Client: Here are my two sequences.

The target, 8-oxo-dGTP diphosphatase from Chlorobiaceae: MTHLAEQARFIIDFIIIFSALTTSYHIGNVVCAIIEREGRFLIARRPLGKHLARKWEFPGSKVETGESEAEALERELIEELGVRMEIVERLMPVEHCYADRSLRLIAFHCRIAAGAPNAGEHEELRWIDIGEADDYDFPEADLPILAEYRQKIAASVQSLPGKRRGTA

The starting nanobody: EVQLVESGGGLVQAGGSLRLSCAASGSSVSDYNVGWYRQAPGKQRVVVASIFTSGRTAYSNSVKGRFTISRDNAKNTVYLQMNSLKPEDTAVYYCWLYREGLPDYWGQGTQVTVSS

Co-folded model of the target and the binder:
């Protein structure tokens, strides 16, 4: 092997690595649900043997080709939880970049229209209030979603039972 | 006025099959997502299957591979083919039309009883 061939290979390897870093592989749109019930919301624990194992997450799924955001969310919630949700509000999309890939995450504030959630394939389901959220280990991509939901709950606190009514 | 009538329920032994029908009038089933849910005595309703306006389907993990939802637009009817029935499938089954921005509609239900 010549010195020129080794230099060319080094330059090609660097260009490939640099291109991969500058053109992060976008895995597409992912939808997830903040399922609210009586002032609490549902979190699910990721099973062992998966990326980000044992972290807590909002139930969600990648949007498949030809599938709308709402269809993907309803599909996931029927499959994993056996529930139908009423969508209350679509939250701000979050673009998130990991070292080797990126994704667009869209959360929906939802309420249960029919059914009661079962753990199904998740290791554990848990209903928590927003004040408990800091006690749980969430993926980095979920943190902006929690922040927006926290602001939404704070803005609506006057409408809760036993609190002063107010709108702003 | 939208009306939904379920039929096809009955008593069947475990391992058997039933086909439920949901006949709609007053609107086209093709304009709605259509779901089937069930309610066993003393339990909350559980969604078991849906067919979306796109034609895509979703099934709860408890019935996936055993149940098939389908739509016949010419008859304005939705079906639930239920195979390999188990006693835990015993419930009243309801069909249900839903779409964002529109009211939900549902029928009176049909009883399915699976004996062991």
């Amino acid at each position: 092997m010549t010195h020129l061939a080794e230099q060319a290979r080094f330059i090609i390897d660097f260009i490939i690595i640099f291109s991969a870093l500058t053109t992060s592989y976008h895995i597409g749109n992912v939808v997830c649900a903040i399922i609210e019930r009586e002032g609490r919301f549902l979190i699910a624990r990721r099973p062992l043997g998966k990326h980000l194992a044992r972290k807590w997450e909002f139930p969600g799924s990648k949007v498949e080709t030809g599938e709308s955001e709402a269809e993907a969310l309803e599909r996931e919630l029927i499959e994993e939880l056996g529930v139908r949700m009423e969508i209350v509000e679509r939250l701000m999309p979050v673009e998130h970049c990991y070292a080797d890939r990126s994704l667009r995450l869209i959360a929906f504030h939802c309420r249960i229209a029919a059914g009661a959630p079962n753990a199904g394939e998740h290791e554990e389901l848990r209903w928590i209030d927003i004040g408990e959220a800091d006690d749980y280990d969430f993926p980095e991509a979920d943190l902006p979603i929690l922040a927006e939901y926290r602001q939404k709950i704070a803005a609506s606190v006057q409408s809760l039972p036993g609190k002063r009514r107010g709108t702003a | 006025e939208v009306q939904l009538v379920e039929s096809g329920g009955g008593l069947v032994q475990a391992g058997g099959s039933l086909r439920l029908s949901c006949a709609a009038s007053g609107s086209s089933v093709s304009d709605y997502n259509v779901g089937w849910y069930r309610q066993a005595p003393g339990k909350q309703r559980v969604v078991v299957a849906s067919i979306f306006t796109s034609g895509r389907t979703a099934y709860s993990n408890s019935v996936k591979g055993r149940f098939t939802i389908s739509r016949d637009n010419a008859k304005n009817t939705v079906y639930l083919q239920m195979n390999s029935l188990k006693p835990e499938d015993t419930a009243v089954y309801y069909c249900w039309l839903y779409r964002e921005g529109l009211p939900d509609y549902w029928g009176q239900g049909t009883q399915v009883t699976v004996s062991s």

Where do they meet?

Consultant: On a glutamate-rich face of the target, comprising a loop at E64 to E67, a helical stretch from E71 to E79, a strand around R84 and a loop near G115. The nanobody's CDR2 meets the first loop and the helix, CDR3 reaches R84, and framework residues add contacts. Numbering is sequential along each chain, with no antibody scheme. All structures and binding outcomes here are computational estimates, and none has been measured. Each variant is built on and compared with the reference, the best design so far.

Client: Tell me whether the T57A, D104E variant gains or loses affinity for the target.

Consultant: It gains predicted affinity and becomes the reference. Position 57 in CDR2 has no steady target contact either way. In CDR3, E104 forms the same salt bridge with target R84 that the aspartate does. The longer glutamate may reach it more comfortably, but the contacts don't explain the gain or show which substitution is responsible.

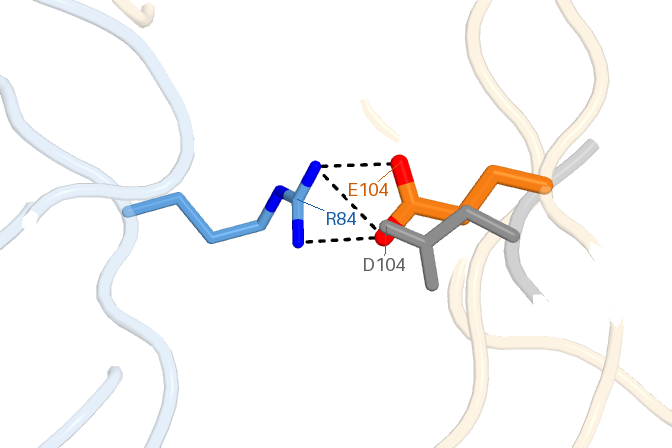
D104E beside target R84, with the old side chain gray, the new one orange and target residues blue. Each close-up shows one of several predicted models, with close polar atoms joined by dashes; the text goes by what most predictions agree on, which may be fewer bonds.

Client: What does S54I do to affinity?

Consultant: It reduces predicted affinity sharply. S54 in CDR2 hydrogen-bonds to target E71. Isoleucine has no hydroxyl for that and instead lies against target G66 and E67. The binder's F52 also loses E71, and its R56 loses a hydrogen bond to the target's T65 backbone and nears the like charge of target R75. A small polar residue seems to keep this loop seated.

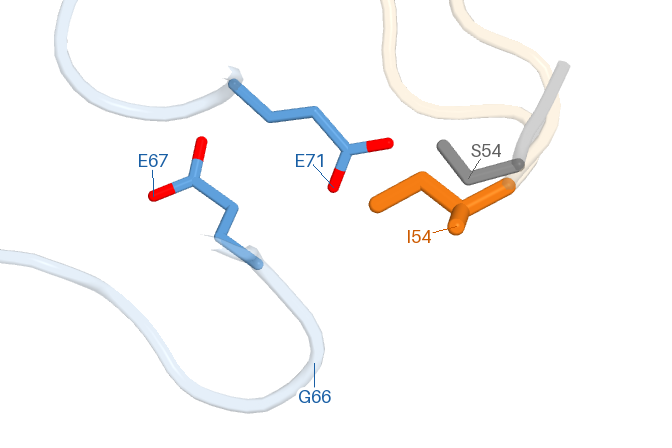
S54I with target G66, E67 and E71.

Client: I'm worried that Y98R, E100P and E104D might wreck binding. Should I be?

Consultant: Yes, binding is predicted to worsen greatly. All three are in CDR3. Y98 rests against target R84; arginine keeps that contact and adds a hydrogen bond to the target's M85 backbone, but brings positive charges together. Position 100 has no steady contact either way, and D104 still pairs with R84. Repulsion is plausible, though the substitutions aren't separated.

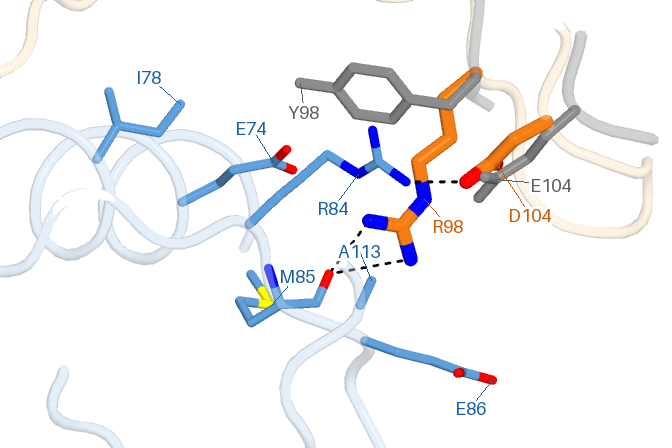
Y98R and E104D around target R84, M85 and E86.

Client: Does S50R gain or lose affinity?

Consultant: It loses heavily in the prediction. S50 in CDR2 only grazes target I78, and with arginine no reliable binding arrangement emerges. I infer that a long, charged side chain fits poorly beside that hydrophobic residue, however acidic the surrounding surface.

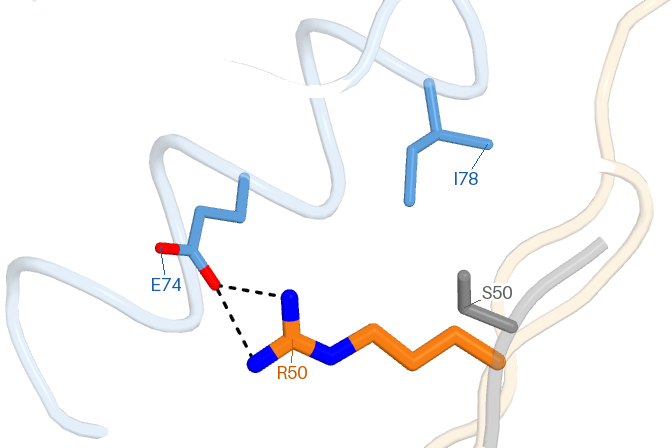
S50R near target E74 and I78.

Client: What do S50G, S54H and Y98G do together?

Consultant: They greatly reduce predicted affinity. The model can't place this variant with confidence, so its contacts are unknown. The glycines remove side chains that meet target I78 and R84, while histidine replaces the serine bonded to target E71. Any of these could matter.

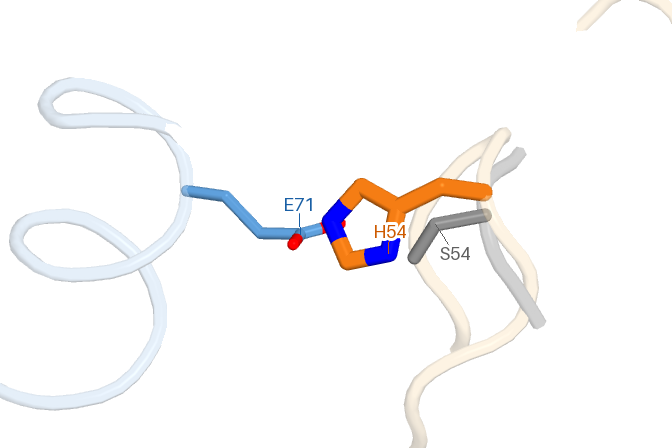
S54H near target E71, with the variant laid onto the earlier design's pose.

Client: Should I worry about R56L, A58L and Y59R?

Consultant: Yes, predicted binding is much worse, with no dependable pose. In the reference's CDR2, R56 forms salt bridges with target E64 and E71 and hydrogen-bonds to the T65 backbone, none of which a leucine side chain can do. A58 nestles against target R75 and I78, where leucine may be too big. Y59 only brushes target I78 and E79. The blame can't be divided.

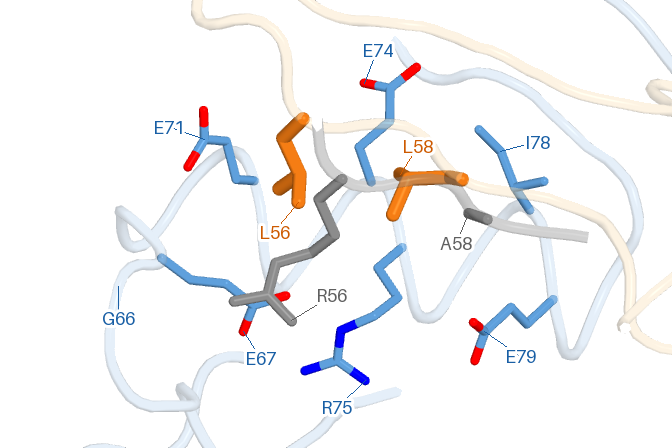
R56L and A58L facing target E67, E71, R75 and I78.

Client: Tell me whether F52L, Y59D and W96S gain or lose affinity.

Consultant: The variant loses predicted affinity. F52 in CDR2 spreads its ring across target E71, E74 and R75, whereas leucine reaches only E71. Position 59 still skims target I78 and E79, and position 96 in CDR3 still skims target R84. The binder's V47 and A58 lose contact with R84 and I78, respectively. Reduced coverage of the helix may contribute.

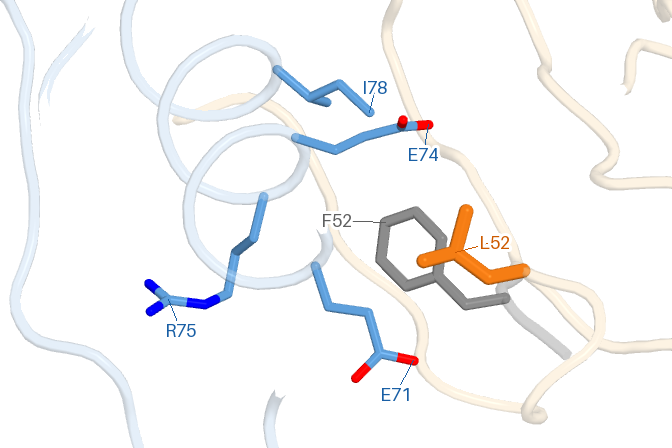
F52L against target E71, E74, R75 and I78.

Client: What do A57T, E100S and E104D do to affinity?

Consultant: They reduce it, according to the prediction. T57 just grazes target R75, position 100 remains without a steady contact, and D104 keeps the salt bridge to target R84. Those contacts explain little. The variant undoes both earlier substitutions, which fits their being useful as a pair, but E100S clouds the comparison.

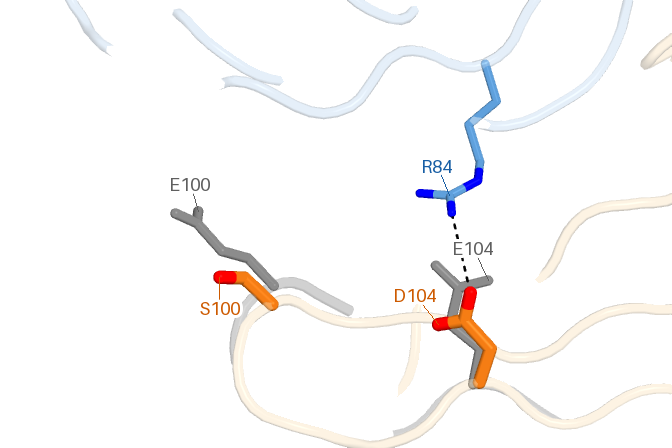
E104D and E100S, shown with target R84.

Client: Might R56S, A58F and Y98E wreck binding?

Consultant: Yes, it is predicted to worsen greatly, and the pose becomes uncertain. Serine lacks R56's charge and reach toward the target's glutamates, phenylalanine may crowd target R75 and I78, and Y98E removes the ring lying against target R84. A glutamate could in principle pair with R84, but it doesn't rescue this combination.

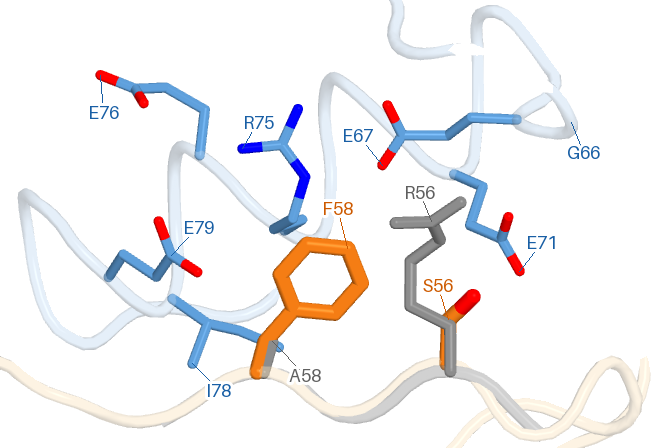
R56S and A58F near target E67, E71, R75 and I78, with the variant laid onto the earlier design's pose.

Client: Does the S50V, R56V variant gain or lose?

Consultant: It loses predicted affinity. V50 makes fuller contact with target I78 than serine does, but V56 keeps only a contact with target E67, giving up the salt bridges and hydrogen bond. Framework residues Q44 and V47 also lose contacts. The missing arginine may outweigh the added hydrophobic contact, although neither substitution appears alone.

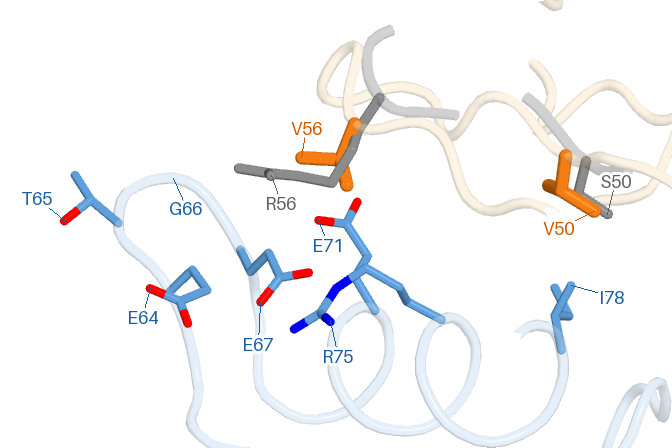
R56V and S50V with target E64, T65, E67, E71 and I78.

Client: What do S50G, F52Y and Y98Q do?

Consultant: They reduce predicted affinity steeply, leaving no trustworthy pose. Glycine removes the side chain beside target I78, tyrosine adds a hydroxyl to the ring covering the target helix, and glutamine replaces the ring against target R84. F52Y looks conservative, but this combination can't tell us whether it is tolerated.

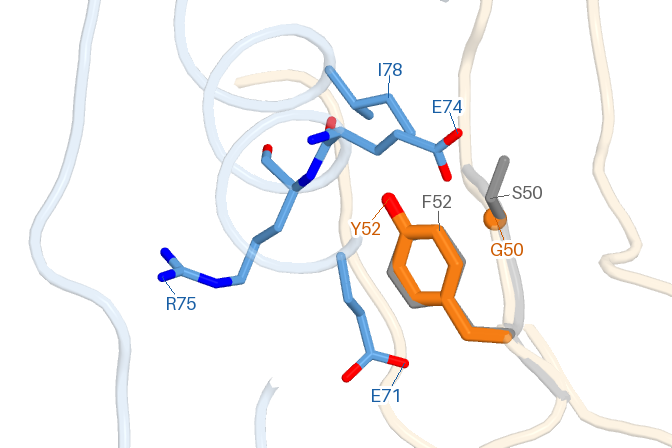
F52Y and S50G near target E71, E74, R75 and I78, with the variant laid onto the earlier design's pose.

Client: Should S54F and R56Q worry me?

Consultant: Yes, binding is predicted to be far weaker, and the model finds no convincing arrangement. Phenylalanine can't replace the hydrogen bond from S54 to target E71, and neutral glutamine can't form R56's salt bridges. As with S54I, bulk at 54 may be part of the trouble.

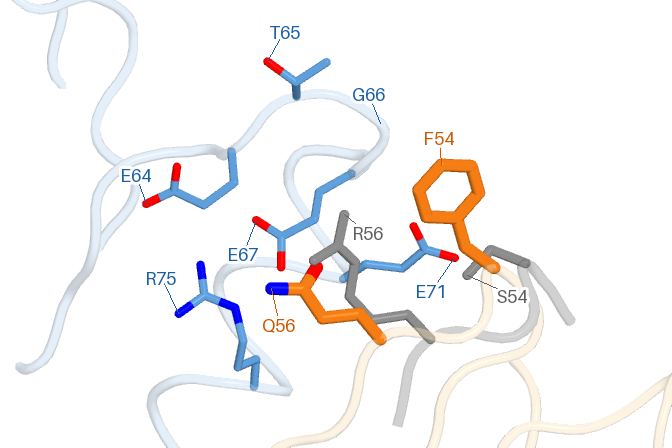
R56Q and S54F near target E64, T65, E67 and E71.

Client: Tell me whether S28T, W96Y and E100W gain or lose affinity.

Consultant: The variant gains predicted affinity and becomes the reference. Position 28 in CDR1 has no steady contact either way. Y96 lies against target R84 and hydrogen-bonds to it, where tryptophan hardly reaches it. W100 settles against target I87, R90 and F108, a largely hydrophobic patch the glutamate leaves unused. The binder's N33 also gains a hydrogen bond to target E74, while Q44 and V47 lose contacts. Both CDR3 substitutions plausibly help, but their shares are unknown.

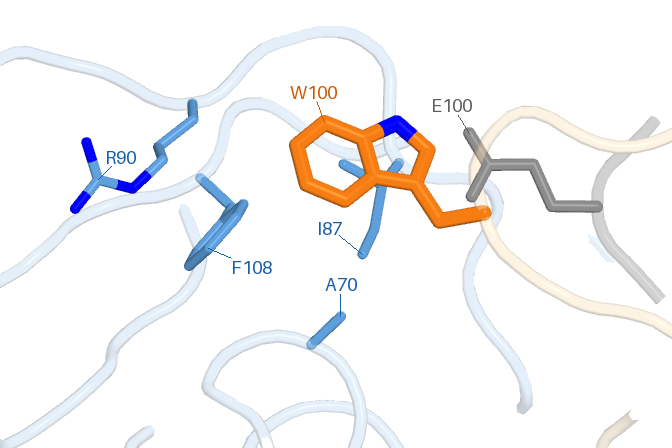
E100W with target I87, R90 and F108.

Client: What does T53K do to affinity?

Consultant: It leaves predicted affinity about the same, so it isn't carried forward. Threonine and lysine at this CDR2 position both merely brush target E71, and no salt bridge forms. Contacts elsewhere come and go without net benefit. Being near an acidic residue apparently isn't enough to make a positive charge useful.

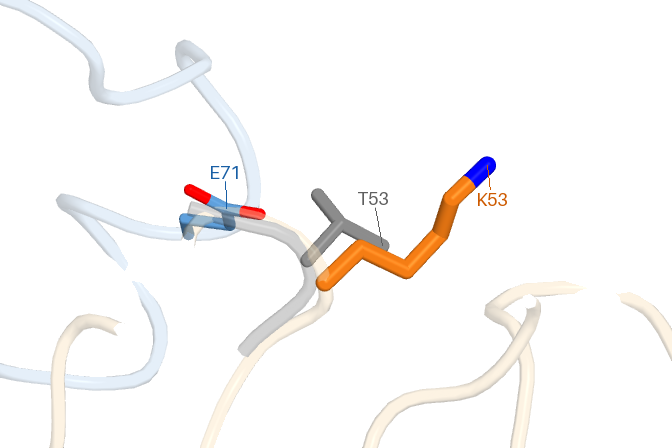
T53K near target E71.

Client: I'm worried about W100R. Should I be?

Consultant: Yes, predicted binding worsens greatly. Arginine keeps the contact with target I87 but loses R90 and F108. The binder's K64 gains a salt bridge to target E79, which doesn't compensate. As a lone substitution, this suggests that the patch suits a broad aromatic ring much better than a flexible, charged chain.

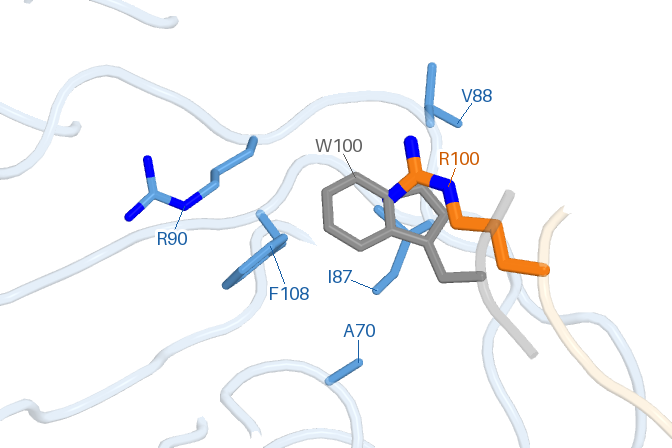
W100R with target I87, R90 and F108.

Client: Does N33S gain or lose affinity?

Consultant: It gains in the prediction and becomes the reference. Both asparagine and serine at this CDR1 position hydrogen-bond to target E74. The differences lie elsewhere: the binder's V47, R56 and Y98 gain contact with target R84, E67 and E86, respectively. The shorter side chain may let the surfaces settle closer while keeping the bond.

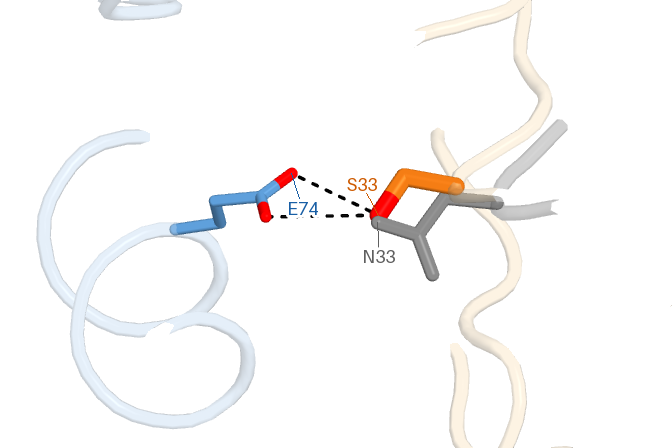
N33S beside target E74.

Client: What does Y98I do?

Consultant: It reduces predicted affinity. In this reference, Y98 lies against target E74, R84 and E86 and hydrogen-bonds to the I87 backbone. Isoleucine keeps only R84, and the binder's V47 and W100 lose contact with target R84 and R90, respectively. Hydrophobicity alone seems insufficient; tyrosine's ring and hydroxyl probably both contribute.

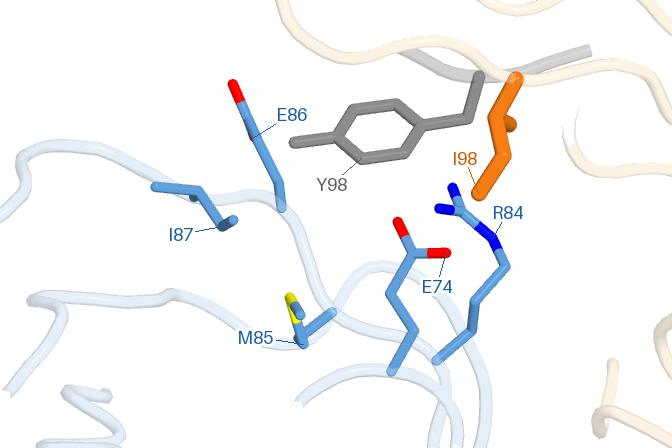
Y98I with target E74, R84, E86 and I87.

Client: Could F52P and R56Y wreck binding?

Consultant: Yes, it is predicted to worsen greatly. Proline keeps target E71 but loses E74 and R75. R56, which in this reference forms a salt bridge with target E67 and hydrogen-bonds to the T65 backbone, gives way to a tyrosine that only skims E67 and R75. The binder's T53 gains hydrogen bonds to E71, apparently too little to offset the losses.

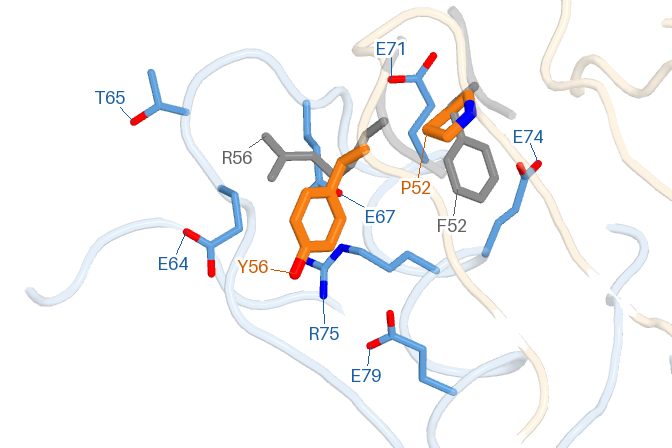
R56Y and F52P with target T65, E67, E71, E74 and R75.

Client: Which design comes out best overall?

Consultant: The reference carrying S28T, N33S, T57A, W96Y, E100W and D104E. Its predicted binding is far better than the starting design's, and its interface is modelled with confidence.

Its sequence is: EVQLVESGGGLVQAGGSLRLSCAASGSTVSDYSVGWYRQAPGKQRVVVASIFTSGRAAYSNSVKGRFTISRDNAKNTVYLQMNSLKPEDTAVYYCYLYRWGLPEYWGQGTQVTVSS

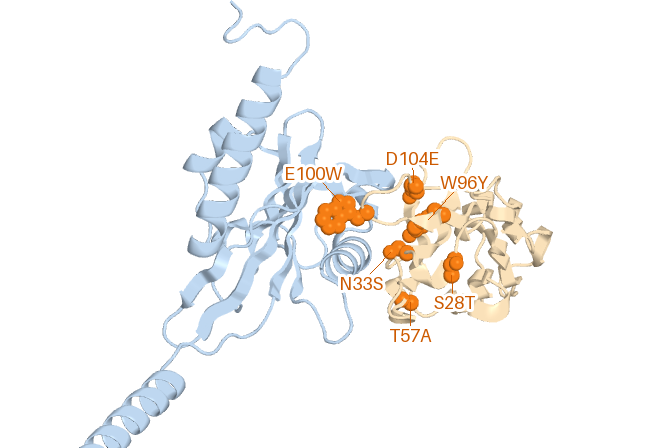
The whole final complex, with the target pale blue, the binder pale orange and side chains that differ from the start as orange spheres.

Client: So what does this target want from a binder?

Consultant: Along the target's acidic loop and helix, the predictions favor small hydrogen-bonding residues at binder positions 33 and 54, serving E74 and E71. They also favor keeping F52 across the helix, R56 toward the loop and a small A58 beside I78, though those three are only changed in combinations.

On the target's strand side, they favor aromatics: tryptophan at binder position 100 against I87, R90 and F108, and tyrosine at 98 reaching R84 and the I87 backbone. The binder's Y96 and acidic E104 also engage R84, with their individual benefits unresolved. Framework residues Y37, R45 and V47 complete the modelled interface.

The predictions argue against bulky residues at 54, arginine at 50 or 100, and giving up the tyrosine at 98. Although the site is rich in glutamate, no variant that adds a lysine or arginine improves predicted binding.